Target, a UspA domain-containing protein from Campylobacterales: MFKNILVPIHIAYSKNHKKLFEGALEVLDDDGKMTLLFVNQNKIHSSMALYEDSQSIYDHEALDKLKEIANIHSLPLDKVSFKIKDGVIHDEILNESKKLNADAIVMMATKPGLGSYFISSTAERVIRHAKCSVFVIRLDKNRKTN

Starting design, a 77-residue minibinder: MKYSDFKIKGVNLSSLLDSKIDLPSVALPVEFEGKEYRFVYNFEDDSEGYILDGDKETELSPKEAKKLFEFLKKQNQ

Here is the predicted structure of the unmutated complex.
């Protein structure tokens, strides 16, 4: 069991949240803590023209959404911290894992809607470069859908 | 190369493998002869795995990867 885990989360990908948190809670020690991390990639791609009120509102909205998501999934809030970062997603995951001295990263394999056998470039980079354990989770691969 | 010479750093895998979490992949810090590596193991149909030394990748056969994973699992009880 791990005492200090980092859980990168995509706020918009609500289909992933249940499986992600089930995985995070499975690896977390009873006395452990987790940090939910959302990386706002949009600041890098839009920094030149769109900085104004929309960016500030987005940061506040992102934090409020993380807290709401944690509450909806009944996470033990005394064990949960929230972080919003701006930048390239895999870089910020790796940097935060070092800063926190995380002993594990628990993350999703892909965005919703991609094939269940694909591991995203973000996940691949974290797998290769993290100094701690990395656990990659996905939605059910054998579900019957149209 | 002897699988008994690999050591996993501070991980209890037994509880994770008893869980119902669908884990397509894990990456584990391992040590061999005083040097750190990363062991990547894929739970998909072929049980593929590889050892990372920075950017250098050594691919393991499915049989070797499975043996290494099972050995590391037993090492942590």
């Amino acid at each position: 069991m791990f005492k200090n885990i980092l859980v990168p989360i995509h706020i918009a990908y609500s289909k992933n949240h249940k499986k992600l948190f089930e995985g995070a809670l499975e690896v977390l020690d009873d006395d452990g803590k987790m940090t939910l991390l959302f990386v706002n990639q949009n600041k890098i791609h839009s920094s030149m023209a769109l900085y104004e009120d929309s960016q500030s509102i987005y940061d506040h909205e992102a934090l409020d959404k993380l807290k709401e998501i944690a509450n909806i999934h009944s996470l033990p809030l005394d064990k949960v911290s929230f972080k919003i970062k701006d930048g390239v997603i895999h870089d910020e995951i790796l940097n935060e894992s070092k800063k926190l001295n995380a002993d594990a990263i628990v993350m999703m394999a892909t965005k919703p809607g991609l094939g269940s056998y694909f591991i995203s470039s973000t996940a691949e980079r974290v797998i290769r470069h993290a100094k701690c354990s990395v656990f990659v989770i996905r939605l059910d691969k054998n579900r019957k859908t149209n | 190369m002897k699988y008994s010479d690999f050591k996993i750093k501070g991980v209890n895998l037994s509880s994770l493998l008893d869980s119902k979490i669908d884990l397509p992949s894990v990456a584990l810090p391992v040590e061999f002869e005083g040097k750190e590596y990363r062991f990547v193991y894929n739970f998909e149909d072929d049980s593929e795995g590889y050892i990372l030394d920075g950017d250098k990748e050594t691919e393991l056969s499915p049989k070797e990867a499975k043996k290494l994973f099972e050995f590391l699992k037993k090492q942590n009880q």

The site centres on a largely hydrophobic target strand, S133 to I137, with R138 just beyond it. Around it lie the target's helical residues K19, G23, E26, I127 and R128, and loop residues including M1, F2, D103, A109 and A130 to C132. All structures and outcomes here are computed, not measured. The starting design, which cannot be placed reliably on the target, is the current lead until a variant beats it. Substitutions always refer to the binder.

## Variant 1: L28V and R38L

L28V with R38L gives a predicted loss of affinity. The pair shortens a hydrophobic side chain in the binder's first strand and removes a positive charge from its second. Neither design docks convincingly, so there are no contacts to explain the loss.

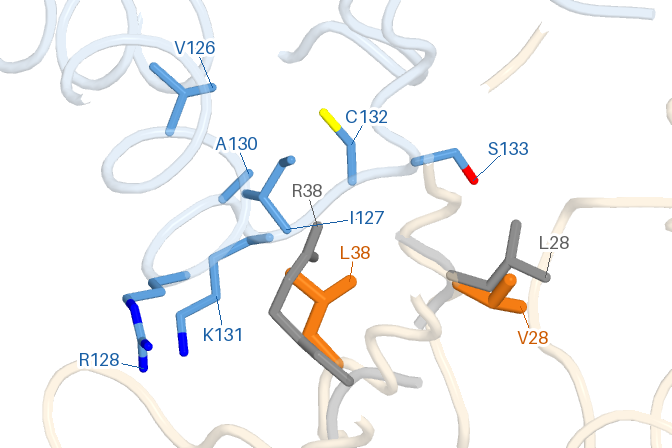
R38L and L28V near target I127, R128 and A130 to S133, with old side chains in gray, new ones in orange and target residues in blue. In every panel, a dashed line is a polar contact in that particular model; the text follows the consensus of the predictions, so the two can differ.

## Variant 2: V11I and A27F

With V11I and A27F, the binder is predicted to be looser than the current lead. Both add hydrophobic bulk, in a loop and the first strand respectively. The binding mode stays unresolved, and their effects cannot be separated.

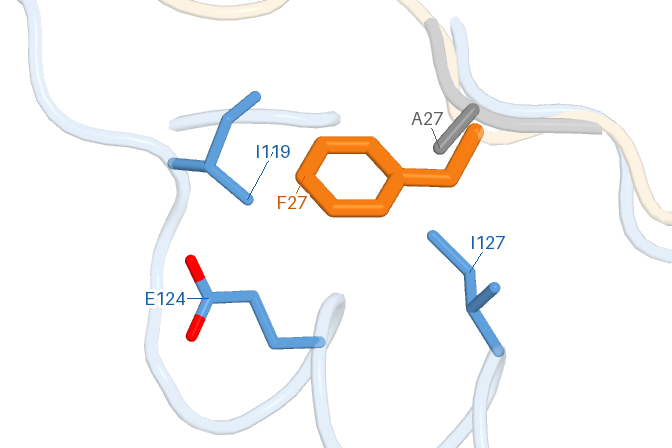
A27F near target I119, E124 and I127, with the old binder laid onto the new pose.

## Variant 3: V26W

For V26W, the model expects binding to fall. A compact, strand-friendly valine in the first strand becomes the largest aromatic residue. It may be hard to accommodate, but without a trustworthy pose that is a guess.

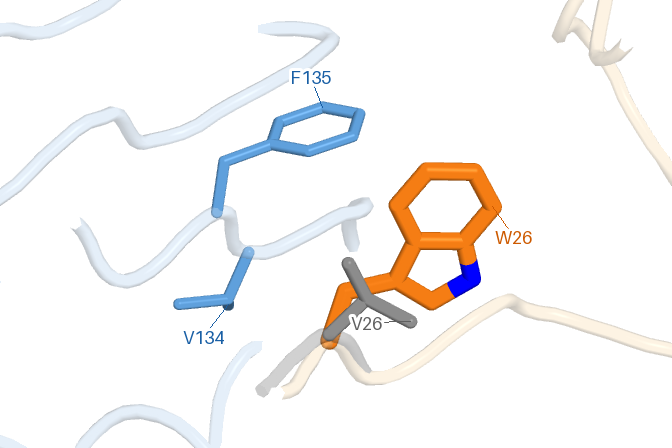
V26W beside target V134 and F135.

## Variant 4: S25A

S25A leaves predicted affinity about level. With this first-strand hydroxyl gone, the binder does adopt a defined pose, where A25 rests against target V136 and shares a backbone hydrogen bond with it. That brings no clear advantage, so the substitution is not kept.

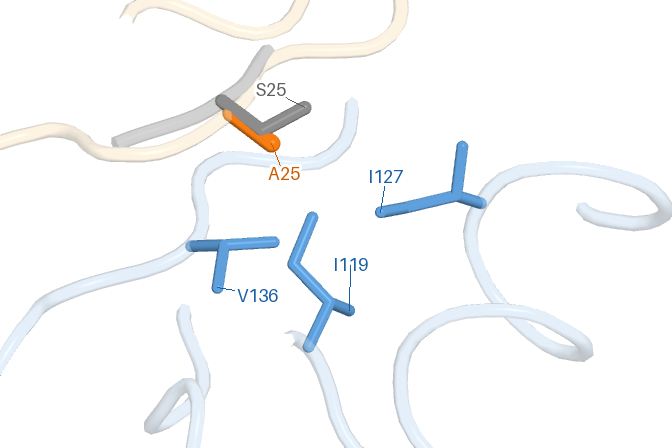
S25A with target I119, I127 and V136.

## Variant 5: N12M and R38N

N12M plus R38N is modelled as looser than the current lead. A polar loop residue turns hydrophobic, and the second-strand arginine becomes a short, neutral amide. No dependable contacts emerge to tell us which matters.

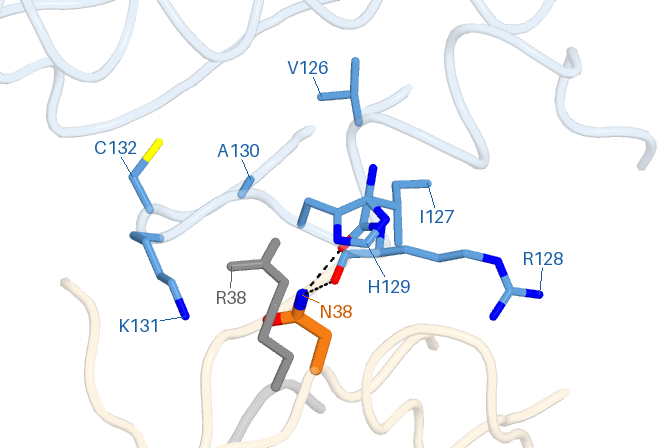
R38N near target V126 to C132.

## Variant 6: R38L

For R38L alone, binding is expected to fall. Replacing this second-strand arginine with leucine is therefore unfavorable even without L28V. Its charge or hydrogen bonding may be useful, although neither design is placed well enough to show how.

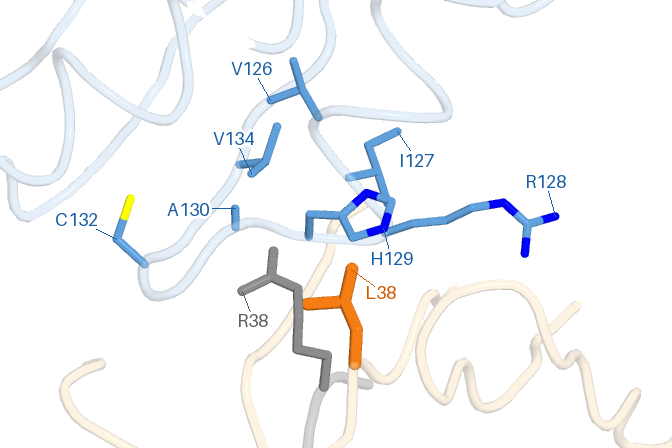
R38L near target V126 to A130, C132 and V134.

## Variant 7: R38E and E44M

R38E with E44M lowers predicted affinity. One reverses the second-strand charge and the other removes an acid from a loop. The result fits a preference for a basic residue at binder position 38, but the docking is uncertain and E44M could contribute.

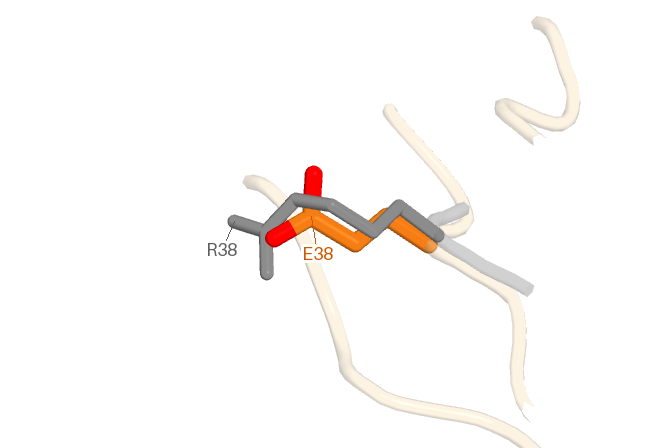
R38E with the old binder laid onto the new pose and no target residue close enough to draw.

## Variant 8: L23E and A27I

L23E and A27I yield a binder computed to be looser than the current lead. A loop leucine becomes charged, while the first strand gains a branched side chain. With no settled pose before or after, the cause remains open.

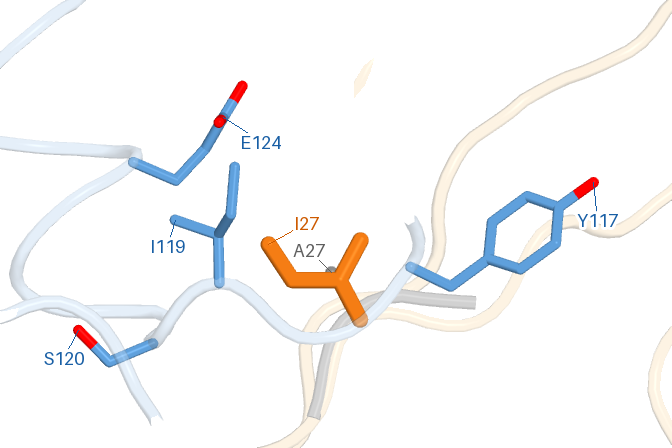
A27I near target Y117, I119, S120 and E124, with the old binder overlaid on the new pose.

## Variant 9: S19N

For S19N, the model expects binding to hold. The variant has a defined pose, with the new loop asparagine touching target E26 and hydrogen bonding to it. An amide is a reasonable partner for a carboxylate, but the starting design stays in place.

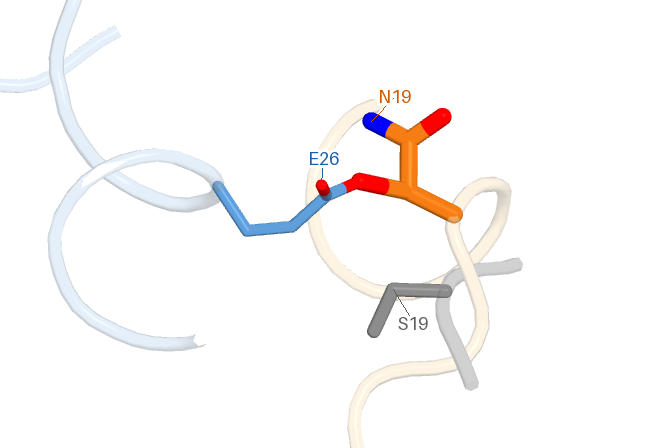
S19N beside target E26.

## Variant 10: S25E and E44L

S25E with E44L brings a predicted drop in affinity. The first strand gains an acid, and a loop trades one for leucine. The modelled complex is too uncertain to support a structural explanation.

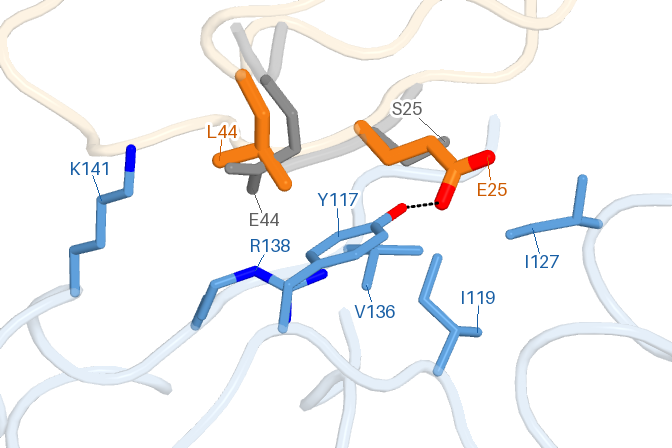
S25E and E44L with target Y117, I119, I127, V136, R138 and K141.

## Variant 11: P24L

P24L is predicted to bind far more tightly than the current lead. The binder now has a well-defined pose, with L24 in its first strand nestled against target A109, I119 and R138 and making a backbone hydrogen bond to the main chain of target V136.

Proline has no backbone NH and restricts strand geometry. Leucine plausibly helps twice, by letting the strand pair with the target and by supplying a hydrophobic side chain to pack alongside. This variant becomes the current lead.

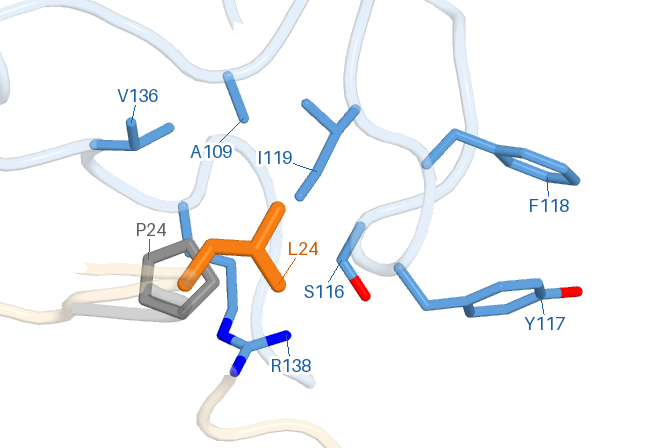
P24L among target A109, S116 to I119, V136 and R138.

## Variant 12: V11P and L13I

V11P with L13I produces a large predicted gain in affinity. In this binder loop, V11 contacts target F2 and L13 only grazes target F135. Afterwards, P11 reaches target D103 as well as F2, and I13 sits against both phenylalanines.

A better fit to this aromatic patch, perhaps helped by proline stiffening the loop, seems to outweigh two lost contacts: binder L16 with target V27, and binder S19 with target E26. Neither substitution can be credited alone. Both join P24L in the current lead.

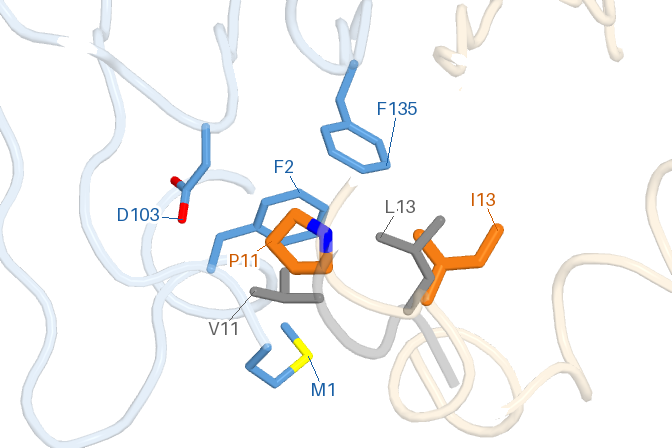
V11P and L13I with target M1, F2, D103 and F135.

## Variant 13: E57Q

With E57Q, binding is expected to stay about the same. In the binder's fourth strand, E57 forms a salt bridge with target R128, and glutamine replaces it with a hydrogen bond. A neutral polar partner apparently serves about as well. The current lead keeps E57.

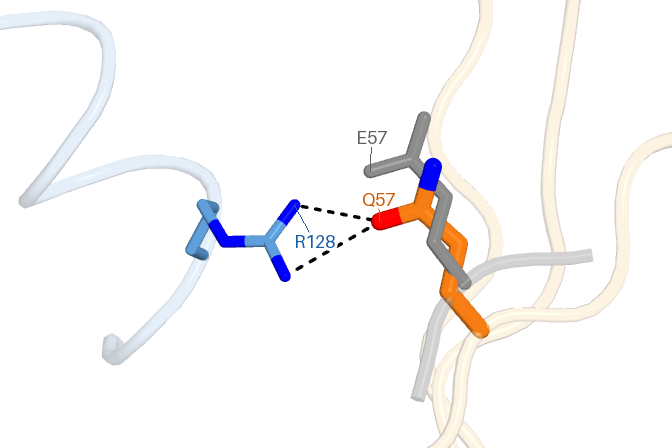
E57Q beside target R128.

## Variant 14: D22Q and A27R

D22Q with A27R causes a large predicted loss of affinity. The binder's loop residue D22 forms salt bridges with target K19 and R138, whereas glutamine retains only the backbone hydrogen bond to R138. In the first strand, R27 keeps alanine's contacts with target I127 and V134 and adds hydrogen bonds to the target backbone at I127, A130 and C132.

However, binder R38 already uses those partners, and it loses its bond to I127 and its packing against A130. Lost salt bridges and competing arginines are both plausible causes, and this pair does not distinguish them.

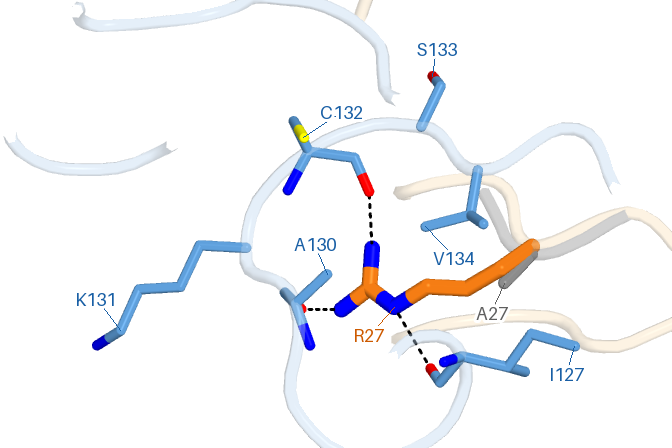
A27R with target I127 and A130 to V134.

## Variant 15: I21E and F43L

I21E plus F43L is modelled as far looser than the current lead. Both lie in binder loops. I21 rests on target G23 and E26, while glutamate gives that up for a backbone hydrogen bond to target R138. F43 only brushes target R138, and L43 has no lasting contact.

Binder D22 also loses its salt bridge to target R138 and ends up near the like-charged target E22. An acid beside this acidic helix may displace the loop, though F43L could share the blame.

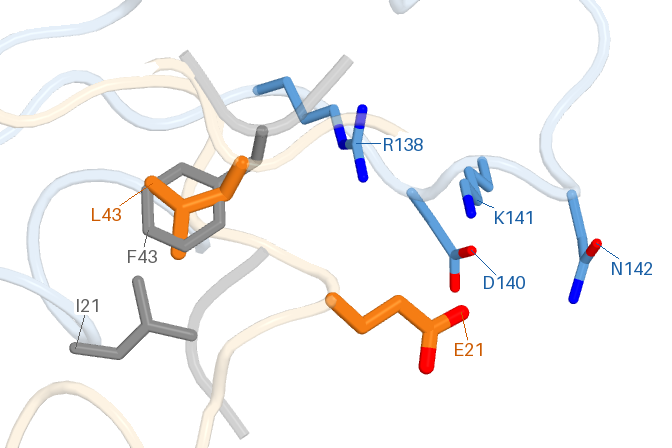
I21E and F43L near target R138 and D140 to N142, with the old binder laid onto the new pose.

## Variant 16: S4E and S15G

For S4E with S15G, the model expects little change in binding. Binder loop position 4 makes no persistent target contact either way. Glycine in the first helix removes the contact between S15 and target M1, which appears dispensable. Neither substitution is carried forward.

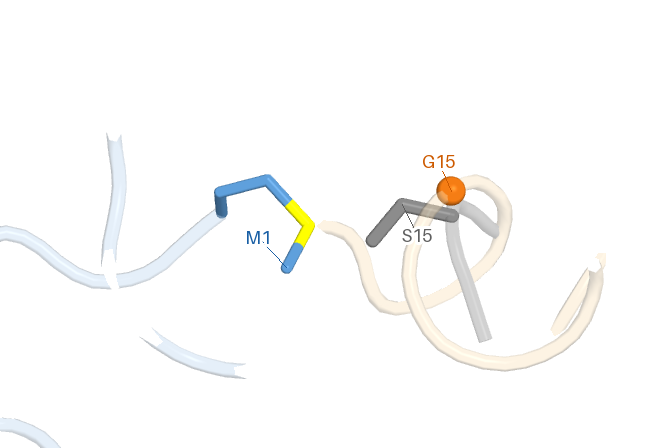
S15G beside target M1.

## Variant 17: I21K

I21K reduces predicted affinity. Lysine might look like a partner for target E26, but it loses isoleucine's packing against target G23 and E26 and finds no stable replacement. Among other shifts, binder L23 loses its backbone hydrogen bond to target R138. Together with variant 15, this suggests that the position suits a hydrophobic side chain better than either charge.

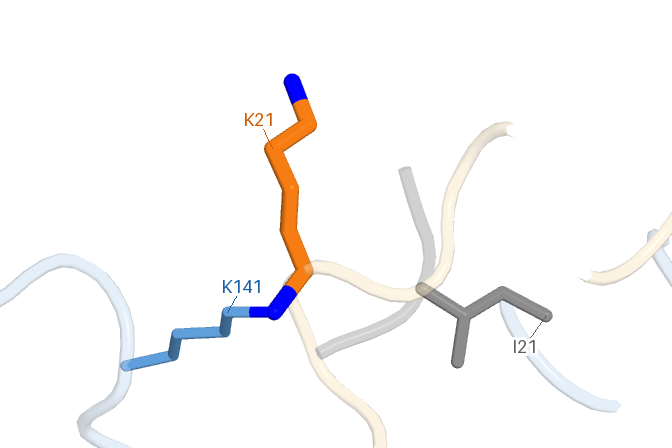
I21K near target K141, with the old binder overlaid on the new pose.

## Variant 18: P29E and L52R

P29E with L52R is predicted to be looser than the current lead. In the first strand, P29 touches target C132 and S133, while glutamate keeps only C132. In the third strand, L52 lies against target R128, and arginine preserves that contact but brings two positive charges together. Reduced packing, repulsion or both could account for the loss.

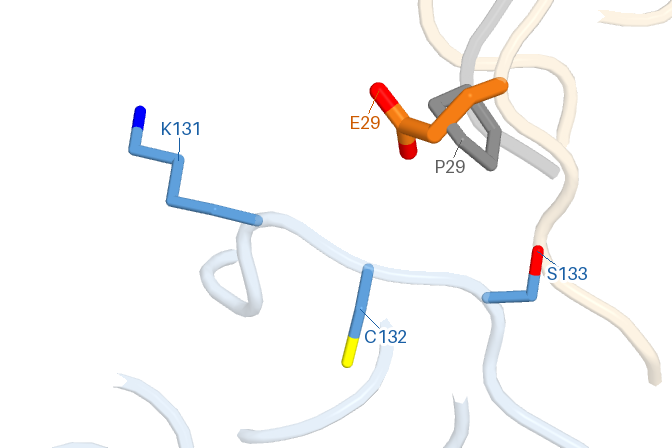
P29E beside target K131, C132 and S133.

## Variant 19: L24I and R38K

For L24I with R38K, binding is expected to hold. I24 keeps the backbone bond to target V136 and the contact with target R138, exchanging target A109 for packing against Y117, I119 and V136. K38 hydrogen bonds to the target backbone at I127, R128 and A130, where arginine uses I127, A130 and C132. Binder I21 also shifts from target E26 to I137.

Both substitutions preserve side-chain character, which probably explains the similar result. Neither is adopted.

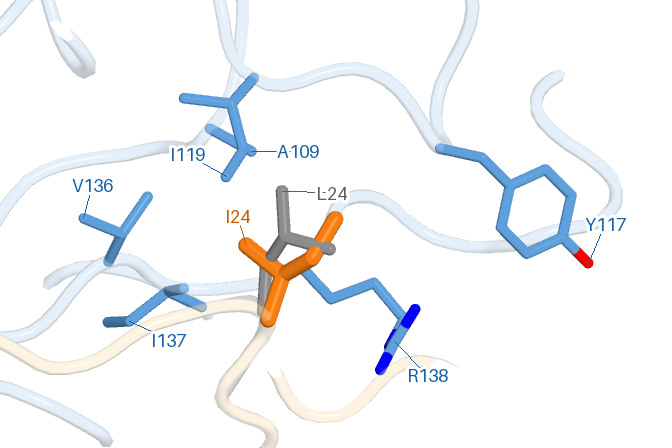
L24I among target A109, Y117, I119 and V136 to R138.

## What this target wants

The best design overall carries V11P, L13I and P24L, and is predicted to bind far better than the start: MKYSDFKIKGPNISSLLDSKIDLLSVALPVEFEGKEYRFVYNFEDDSEGYILDGDKETELSPKEAKKLFEFLKKQNQ

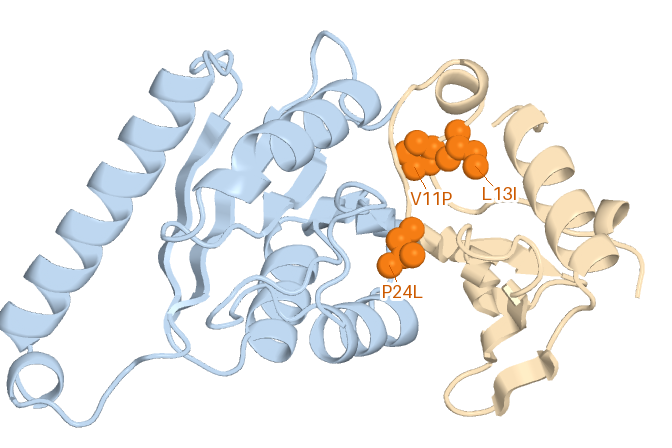
The final complex, with the target in pale blue, the binder in pale orange and side chains that differ from the start as orange spheres.

The predictions favor a binder strand that pairs with the target's own, through backbone hydrogen bonds from binder positions 24, 25 and 27 to target V136 and V134. Position 24 offers the clearest lesson: use an aliphatic residue such as leucine and avoid proline. They also favor hydrophobic cover for target F2 and F135, supplied by the binder's P11 and I13 pair, with L16, L23 and V26 also against F135.

Around that core, the preferred binder has a hydrophobic residue at 21 and a long, basic hydrogen bond donor at 38 facing the target backbone. On evidence from paired substitutions only, it also keeps an acid at 22 between target K19 and R138, a small residue at 27, proline at 29 and leucine at 52. Positions 4, 15 and 57 look more tolerant.

The predictions argue against a charge at binder position 21, tryptophan at 26 and leucine at 38. More tentatively, they discourage new arginines that compete with binder R38 or sit against target R128.